The target is a ubiquitin-like domain-containing protein from Actinomycetes, possibly a single domain of it.

Target sequence: MRVYLFGCASDDFLARVVVTPSERTVAQLAQQLVAWGLAPERGGSLSVRNEAGDLLDLDSTVSAAGLSNGDVFTVERG

Starting nanobody (VHH), numbered sequentially along the chain: QVQLQQSGGGLVQAGGSLRLSCAASGRTSSIYDAGWFRQAPGKEREFVGGIDLKDGSTTYADSVRGRFTISRDDAKATVYLQMNSLKPEDTAVYYCATAEYDGDDSSGVSPLIWGQGTQVTVSS

The two are predicted to dock like this:
Amino acid sequence: MRVYLFGCASDDFLARVVVTPSERTVAQLAQQLVAWGLAPERGGSLSVRNEAGDLLDLDSTVSAAGLSNGDVFTVERG
Amino acid sequence: QVQLQQSGGGLVQAGGSLRLSCAASGRTSSIYDAGWFRQAPGKEREFVGGIDLKDGSTTYADSVRGRFTISRDDAKATVYLQMNSLKPEDTAVYYCATAEYDGDDSSGVSPLIWGQGTQVTVSS
């Protein structure tokens, strides 16, 4: 099952709408966003938040993290 | 390279219907997914609905479920958005978008390629 998400990096103005299998992990989603249009990782770990600001478990799947069609996620450093 | 051409928007009375079209050209054989999005004045772009082009399954935002239907014509490489029971809050620029395989995507996460947008205005 695929979901459509609005993703961005918190320290960049790049934003992407992506389609992803719901069984991909939050980590995989974040890494792909970095690879497409964000600067290379320069230190610190990646973290991902939902629109409410909750920190998502990187090892959870997109579906287990509660990300549904039209939801927003933000990739952050450190 | 894939290009998307949208058509079918316009002005309609509340309760009315419109059908939007999104025609793909170029290397269309790798397109596997299509979506519809909209952006009302002063608001962020929001998801409307999507279709899996392999099996025809559809999904919709709650705000349009039961009123909007996505369909396709594979021979014309075209996706449609049928909008019924239109409300003034449906007024927006509507965008179609597609995802394609590029032959080396092991992640399954794809960015969308966007159409130019079509204005839909629903008057009361």
């Amino acid at each position: 099952m695929r979901v459509y998400l609005f993703g961005c990096a918190s320290d960049d103005f790049l934003a992407r709408v992506v389609v992803t299998p719901s069984e991909r992990t939050v980590a995989q989603l974040a890494q792909q966003l970095v690879a497409w249009g964000l600067a290379p990782e320069r230190g610190g770990s990646l973290s991902v938040r939902n629109e409410a600001g909750d920190l998502l478990d990187l090892d959870s799947t997109v579906s287990a993290a509660g990300l549904s069609n039209g939801d927003v996620f933000t990739v952050e450093r450190g | 390279q894939v290009q998307l051409q949208q058509s079918g928007g316009g002005l309609v009375q509340a309760g009315g219907s419109l059908r939007l079209s999104c025609a793909a050209s170029g290397r269309t054989s790798s397109i596997y997914d299509a979506g519809w999005f909209r952006q009302a004045p002063g608001k962020e772009r929001e998801f409307v609905g999507g279709i899996d082009l392999k099996d025809g399954s559809t999904t919709y935002a709650d705000s349009v479920r039961g009123r909007f239907t996505i369909s396709r014509d594979d021979a014309k490489a075209t996706v449609y958005l049928q909008m019924n029971s239109l409300k003034p809050e449906d007024t927006a620029v509507y965008y179609c978008a597609t995802a394609e395989y590029d032959g080396d995507d092991s992640s399954g996460v794809s960015p969308l390629i966007w159409g130019q947008g079509t204005q839909v205005t629903v008057s009361s």

All structures and effects described here are predictions from a structural model and have not been verified by measurement.

In a word, the prediction for V109I/S110G is worse. In the starting design, which is the initial template, CDR3 Val109 rests against target Val18, Thr20, Leu29, Gln32 and Trp36, while Ser110 forms a backbone-to-backbone hydrogen bond with target Val19. The variant cannot be placed reliably on the target, so its contacts offer no explanation.

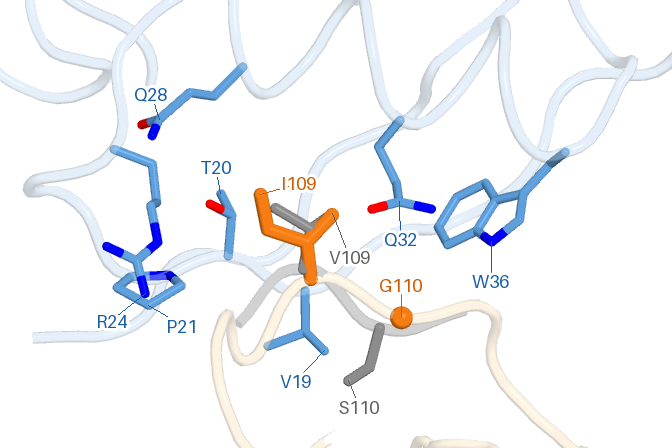
V109I/S110G near target Val19, Thr20, Gln32 and Trp36, with old side chains gray, new ones orange and target residues blue. Each close-up shows one of several predicted models, with close polar atoms joined by dashes; the text counts only contacts that most of the models share.

A99M/S107G seems, in the model, to hurt binding. In CDR3, Ala99 only grazes target Val19, whereas Ser107 hydrogen-bonds to target Gln32 and, through a backbone bond, to Arg24. Methionine adds bulk and glycine adds flexibility, but no dependable pose emerges to show whether either is responsible.

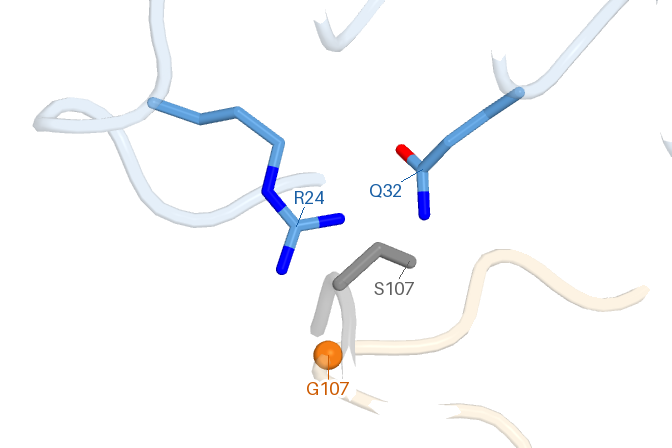
S107G with target Arg24 and Gln32.

Under the I51D/S107E variant, interaction with the target is expected to be essentially unaffected. CDR2 position 51, previously just brushing target Tyr4, gains a backbone hydrogen bond to it, and Glu107 keeps the bond to target Arg24 but not that to Gln32. Elsewhere, binder Tyr101 comes to rest on target Trp36, while binder Tyr32 and Asp52 lose their contacts with target Arg2 and binder Asp33 its hydrogen bond to Tyr4. Gains and losses apparently cancel, and the template stays.

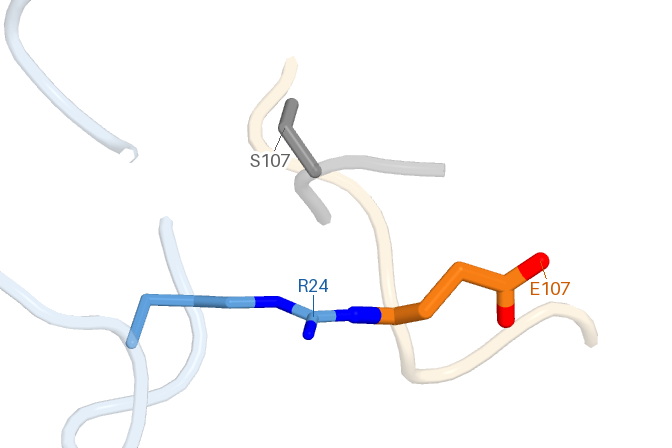
S107E with target Arg24, the old binder superposed on the new pose.

For D33P/L112I, the computed result is a large loss of binding relative to the template. CDR1 Asp33 forms a salt bridge with target Arg2 and both hydrogen-bonds to and lies against target Tyr4. CDR3 Leu112 pairs its backbone with target Val17 and contacts Val17 and Val19. The variant has no reliable pose. Proline cannot supply the carboxylate, a plausible cause, although the branching of Ile112 may also matter.

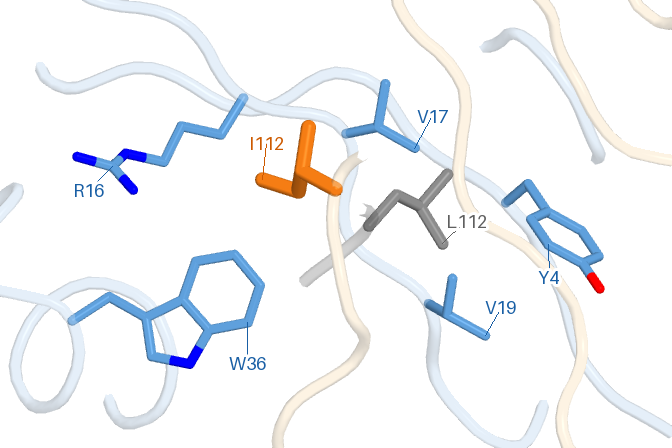
L112I with target Tyr4, Val17 and Val19.

The predicted verdict on D33K/A99V is that it strongly destabilizes binding. Lysine puts a positive charge where binder Asp33 paired with target Arg2, and valine enlarges a CDR3 residue at the edge of target Val19. The model finds no convincing arrangement. Losing the aspartate is again a likely contributor, here perhaps compounded by repulsion.

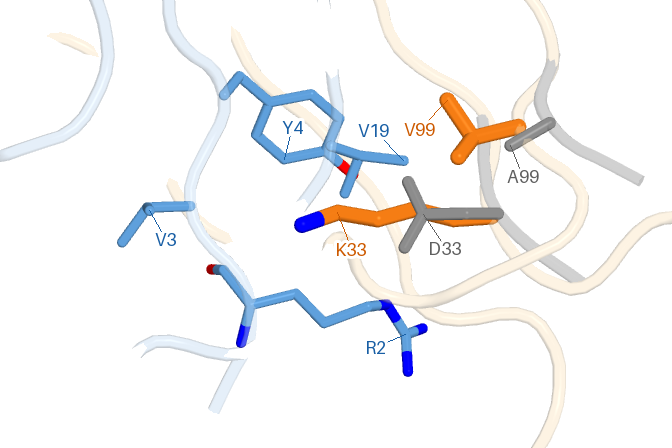
D33K/A99V with target Arg2, Tyr4 and Val19, the variant superposed on the template's pose.

Benchmarked against the template, G50R/P111L comes out higher in predicted binding. CDR2 Gly50 hardly reached target Tyr4, whereas Arg50 lies against it, though close to the like charge of target Arg2. In CDR3, Leu111 retains the contact that proline made with target Trp36, and neighbouring Leu112 loses its backbone bond to target Val17. Better coverage of Tyr4 may outweigh these costs, but the two changes are not tested separately. This variant becomes the template.

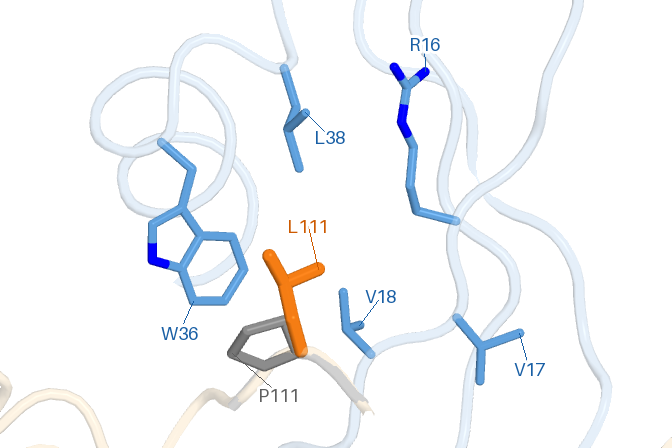
P111L with target Arg16, Trp36 and Leu38.

Summed up briefly, Y32D/R50I is predicted to be much worse. CDR1 Tyr32 lies against target Arg2, and binder Arg50 against target Tyr4. The changes look electrostatically favourable near Arg2, yet no trustworthy pose results. One inference is that the packing of these large side chains matters more than their charge.

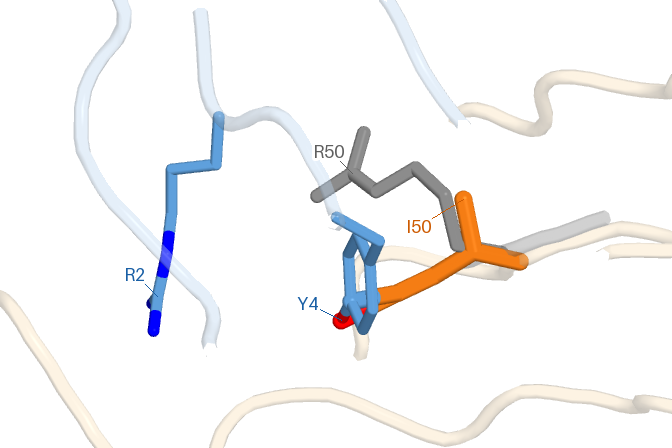
R50I with target Arg2 and Tyr4.

G35Q/D105A appears in the model to hurt binding badly. CDR1 Gly35 is in marginal contact with target Tyr4, as is CDR3 Asp105 with target Gln32. The variant's placement is too uncertain to interpret, though there may be no room for a side chain at position 35.

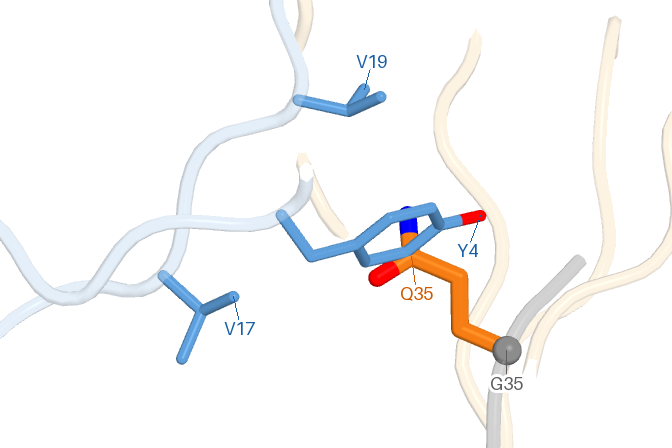
G35Q with target Tyr4, Val17 and Val19, the variant superposed on the template's pose.

With D105L/S107L, the modelled interaction is about unchanged. Binder position 105 goes from grazing target Gln32 to making no lasting contact. Leu107 keeps the backbone bond to target Arg24 and trades the hydrogen bond to Gln32 for packing against Arg24 and Gln28. The exchange appears even, and the template is retained.

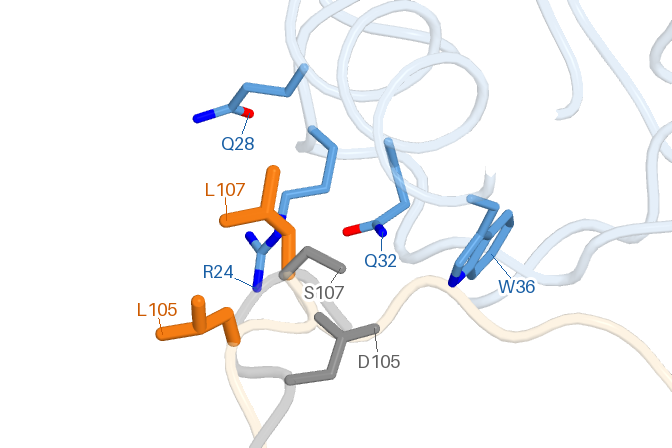
D105L/S107L with target Arg24, Gln28 and Gln32.

Predicted binding for S107A/V109I shows a gain over the template. Ala107 gives up the hydrogen bond to target Gln32 but preserves the backbone bond to Arg24. Ile109 keeps valine's contacts with target Thr20, Leu29, Gln32 and Trp36 and extends to Arg24, suggesting that it fills this partly hydrophobic site better. V109I was also in the unsuccessful first variant, so its companions evidently matter. Both changes are carried forward.

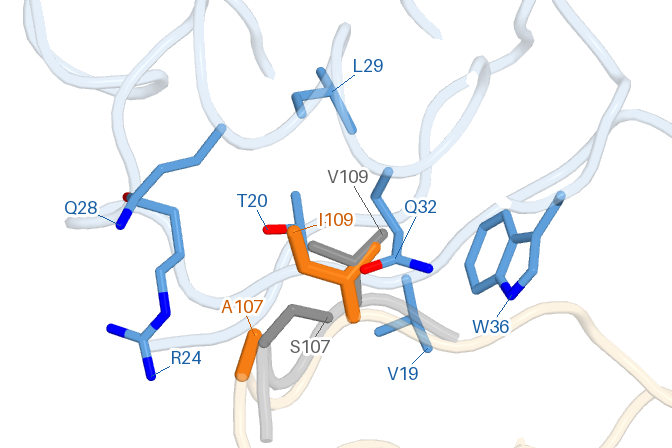
S107A/V109I with target Thr20, Arg24, Leu29, Gln32 and Trp36.

K54E/S110G is computed to stabilize binding. CDR2 Lys54 had no persistent partner, whereas Glu54 forms a salt bridge with target Arg2. Gly110 maintains the backbone pairing with target Val19. In addition, binder Tyr32 reaches target Val19, binder Arg50 settles against Arg2, and binder Leu112 recovers its backbone bond to Val17. The charge reversal is the most apparent explanation, though it is not isolated. The template takes both changes.

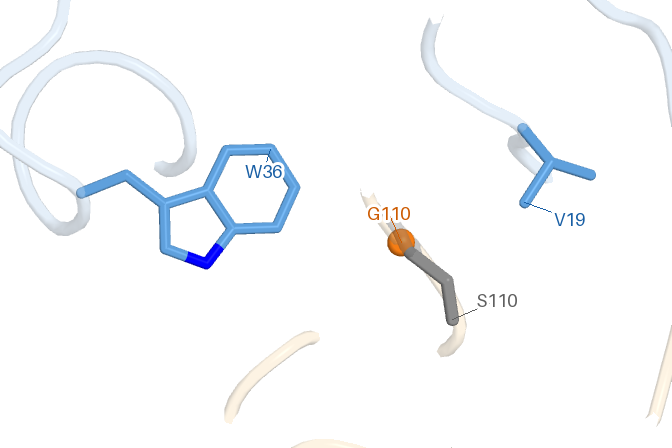
S110G with target Val19 and Trp36.

Set against the template, D33E/G35A falls far lower in predicted binding. Glu33 retains the aspartate's interactions with target Arg2 and Tyr4 and also touches Val19. Ala35 presses on Tyr4 in place of the backbone hydrogen bond that Gly35 makes in this template. Binder Ala34 loses its own backbone bond to Tyr4, binder Tyr32 leaves Val19, and binder Arg50 leaves Arg2. Even slight extra bulk seems to disturb the fit of CDR1.

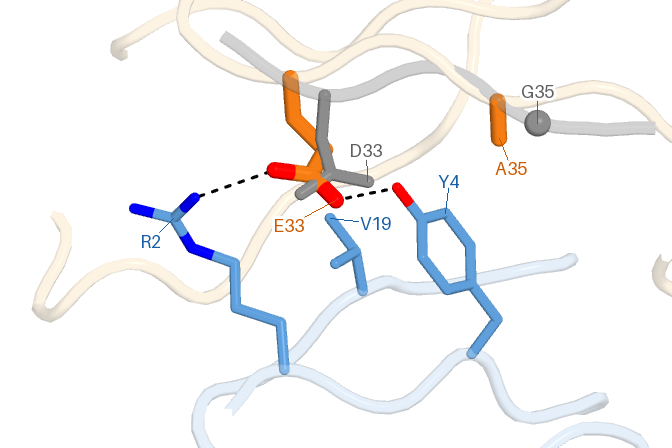
D33E/G35A with target Arg2, Tyr4 and Val19.

Put shortly, the forecast for D52K/A107P is far worse. In CDR2, Lys52 replaces a salt bridge to target Arg2 with an opposing positive charge. Binder Glu54 and Arg50 also lose their hold on Arg2, and binder Gly35 its bond to target Tyr4. Because Pro107 keeps the backbone bond to target Arg24, the charge reversal is the likelier cause.

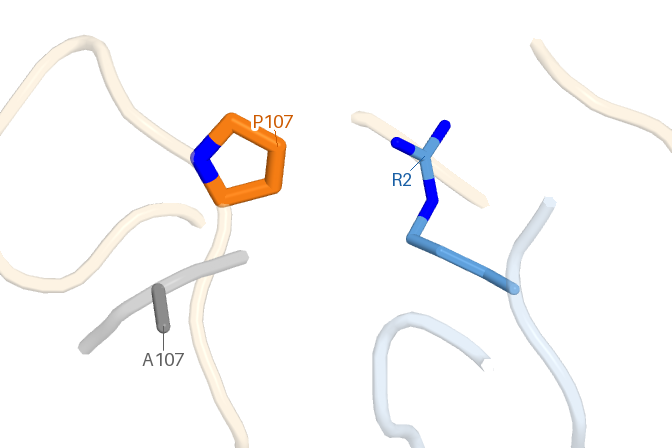
The D52K/A107P variant, shown for A107P with target Arg2 drawn and the old binder superposed on the new pose.

In the model, D33N/E54L seems very damaging to binding. Binder Asp33 and Glu54 both form salt bridges with target Arg2, and neither replacement is charged. No credible pose is obtained. Since asparagine nearly matches aspartate in shape, the result suggests a need for negative charge around Arg2.

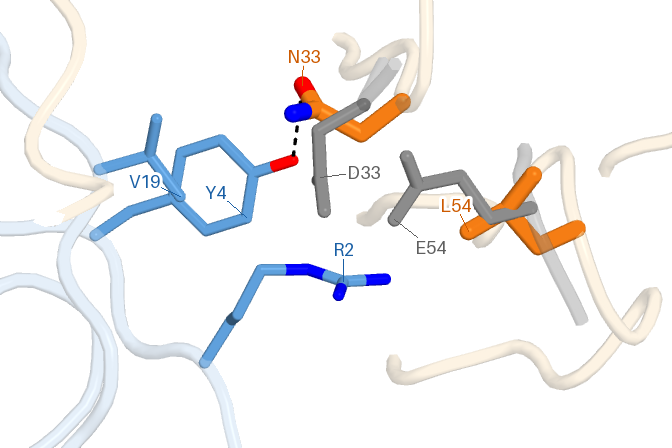
D33N/E54L with target Arg2, Tyr4 and Val19.

Under the S106D/A107N/G110H variant, interaction with the target is predicted to be favoured. CDR3 position 106 goes from skimming target Gln32 to having no stable contact. Asn107 keeps the backbone bond to target Arg24 and restores a hydrogen bond to Gln32. His110 preserves the backbone pairing with target Val19, while binder Tyr32 loses contact with that residue. The Gln32 bond may contribute, although earlier variants did without it at no evident cost. All three changes enter the template.

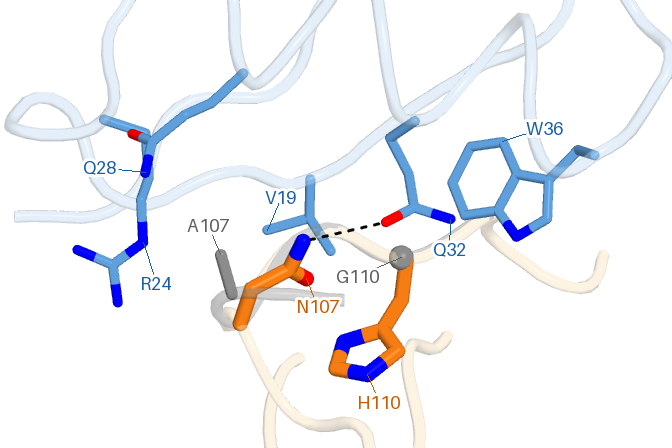
A107N and G110H with target Val19, Arg24 and Gln32.

For I109V/L111P, which restores the starting residues at both positions, the computed result is a loss relative to the template. Val109 picks up target Val18 and Trp36 but no longer reaches Arg24 or Gln28. Pro111 still contacts target Arg16 and Trp36 but misses Leu38, which Leu111 touches. The longer side chains probably cover this surface better, and they are kept.

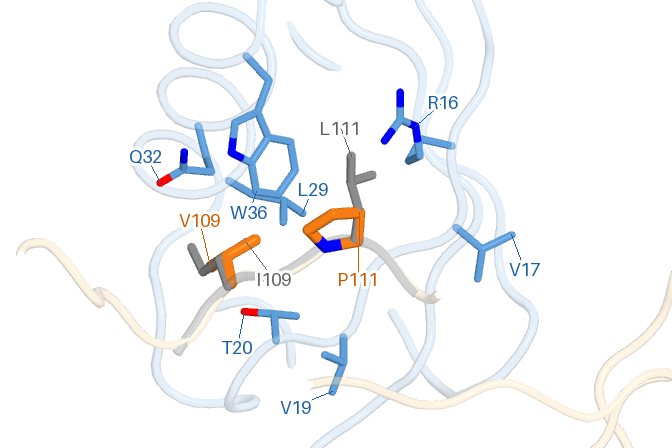
I109V/L111P with target Arg16, Thr20, Leu29, Gln32 and Trp36.

The best design overall carries G50R/K54E/S106D/S107N/V109I/S110H/P111L. It is predicted to bind far better than the starting nanobody, and its interface is modelled with confidence.

Final sequence: QVQLQQSGGGLVQAGGSLRLSCAASGRTSSIYDAGWFRQAPGKEREFVGRIDLEDGSTTYADSVRGRFTISRDDAKATVYLQMNSLKPEDTAVYYCATAEYDGDDDNGIHLLIWGQGTQVTVSS

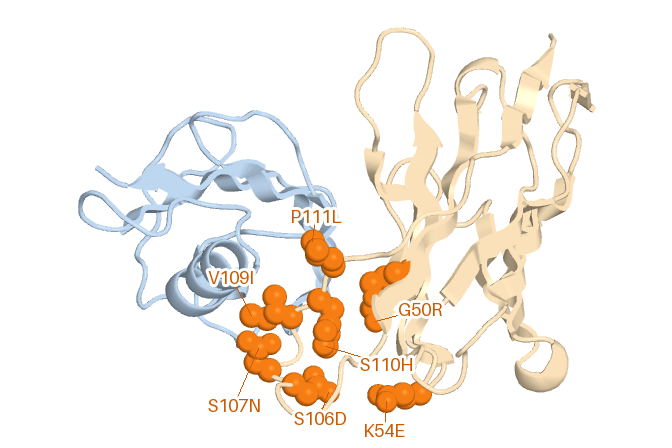
The final complex, with the target pale blue, the binder pale orange and side chains that differ from the start as orange spheres.

The predictions favour a binder that surrounds target Arg2 with acidic side chains, here Asp33, Asp52 and Glu54, and covers Arg2 and Tyr4 with large ones, here Tyr32 and Arg50. A compact CDR1, with Ala34 and Gly35, allows backbone hydrogen bonds to Tyr4. Framework Phe37, Arg45, Phe47 and Trp114, none of which was varied, pack across target Tyr4, Phe6, Val17 and Asn69.

In CDR3, the predictions favour backbone pairing from positions 110 and 112 to target Val19 and Val17, together with sizeable aliphatic residues: Ile109 against target Thr20, Leu29 and their neighbours, and Leu111 against target Arg16, Trp36 and Leu38. Positions 107 and 110 act largely through backbone bonds and accept varied side chains, with Asn107 also reaching target Gln32. Although each was tested only alongside another change, the changes to avoid appear to be replacing Asp33, even with glutamate, enlarging Gly35, swapping the acids around target Arg2 for neutral or basic residues, and shortening the side chains at 32 and 50 or at 109 and 111.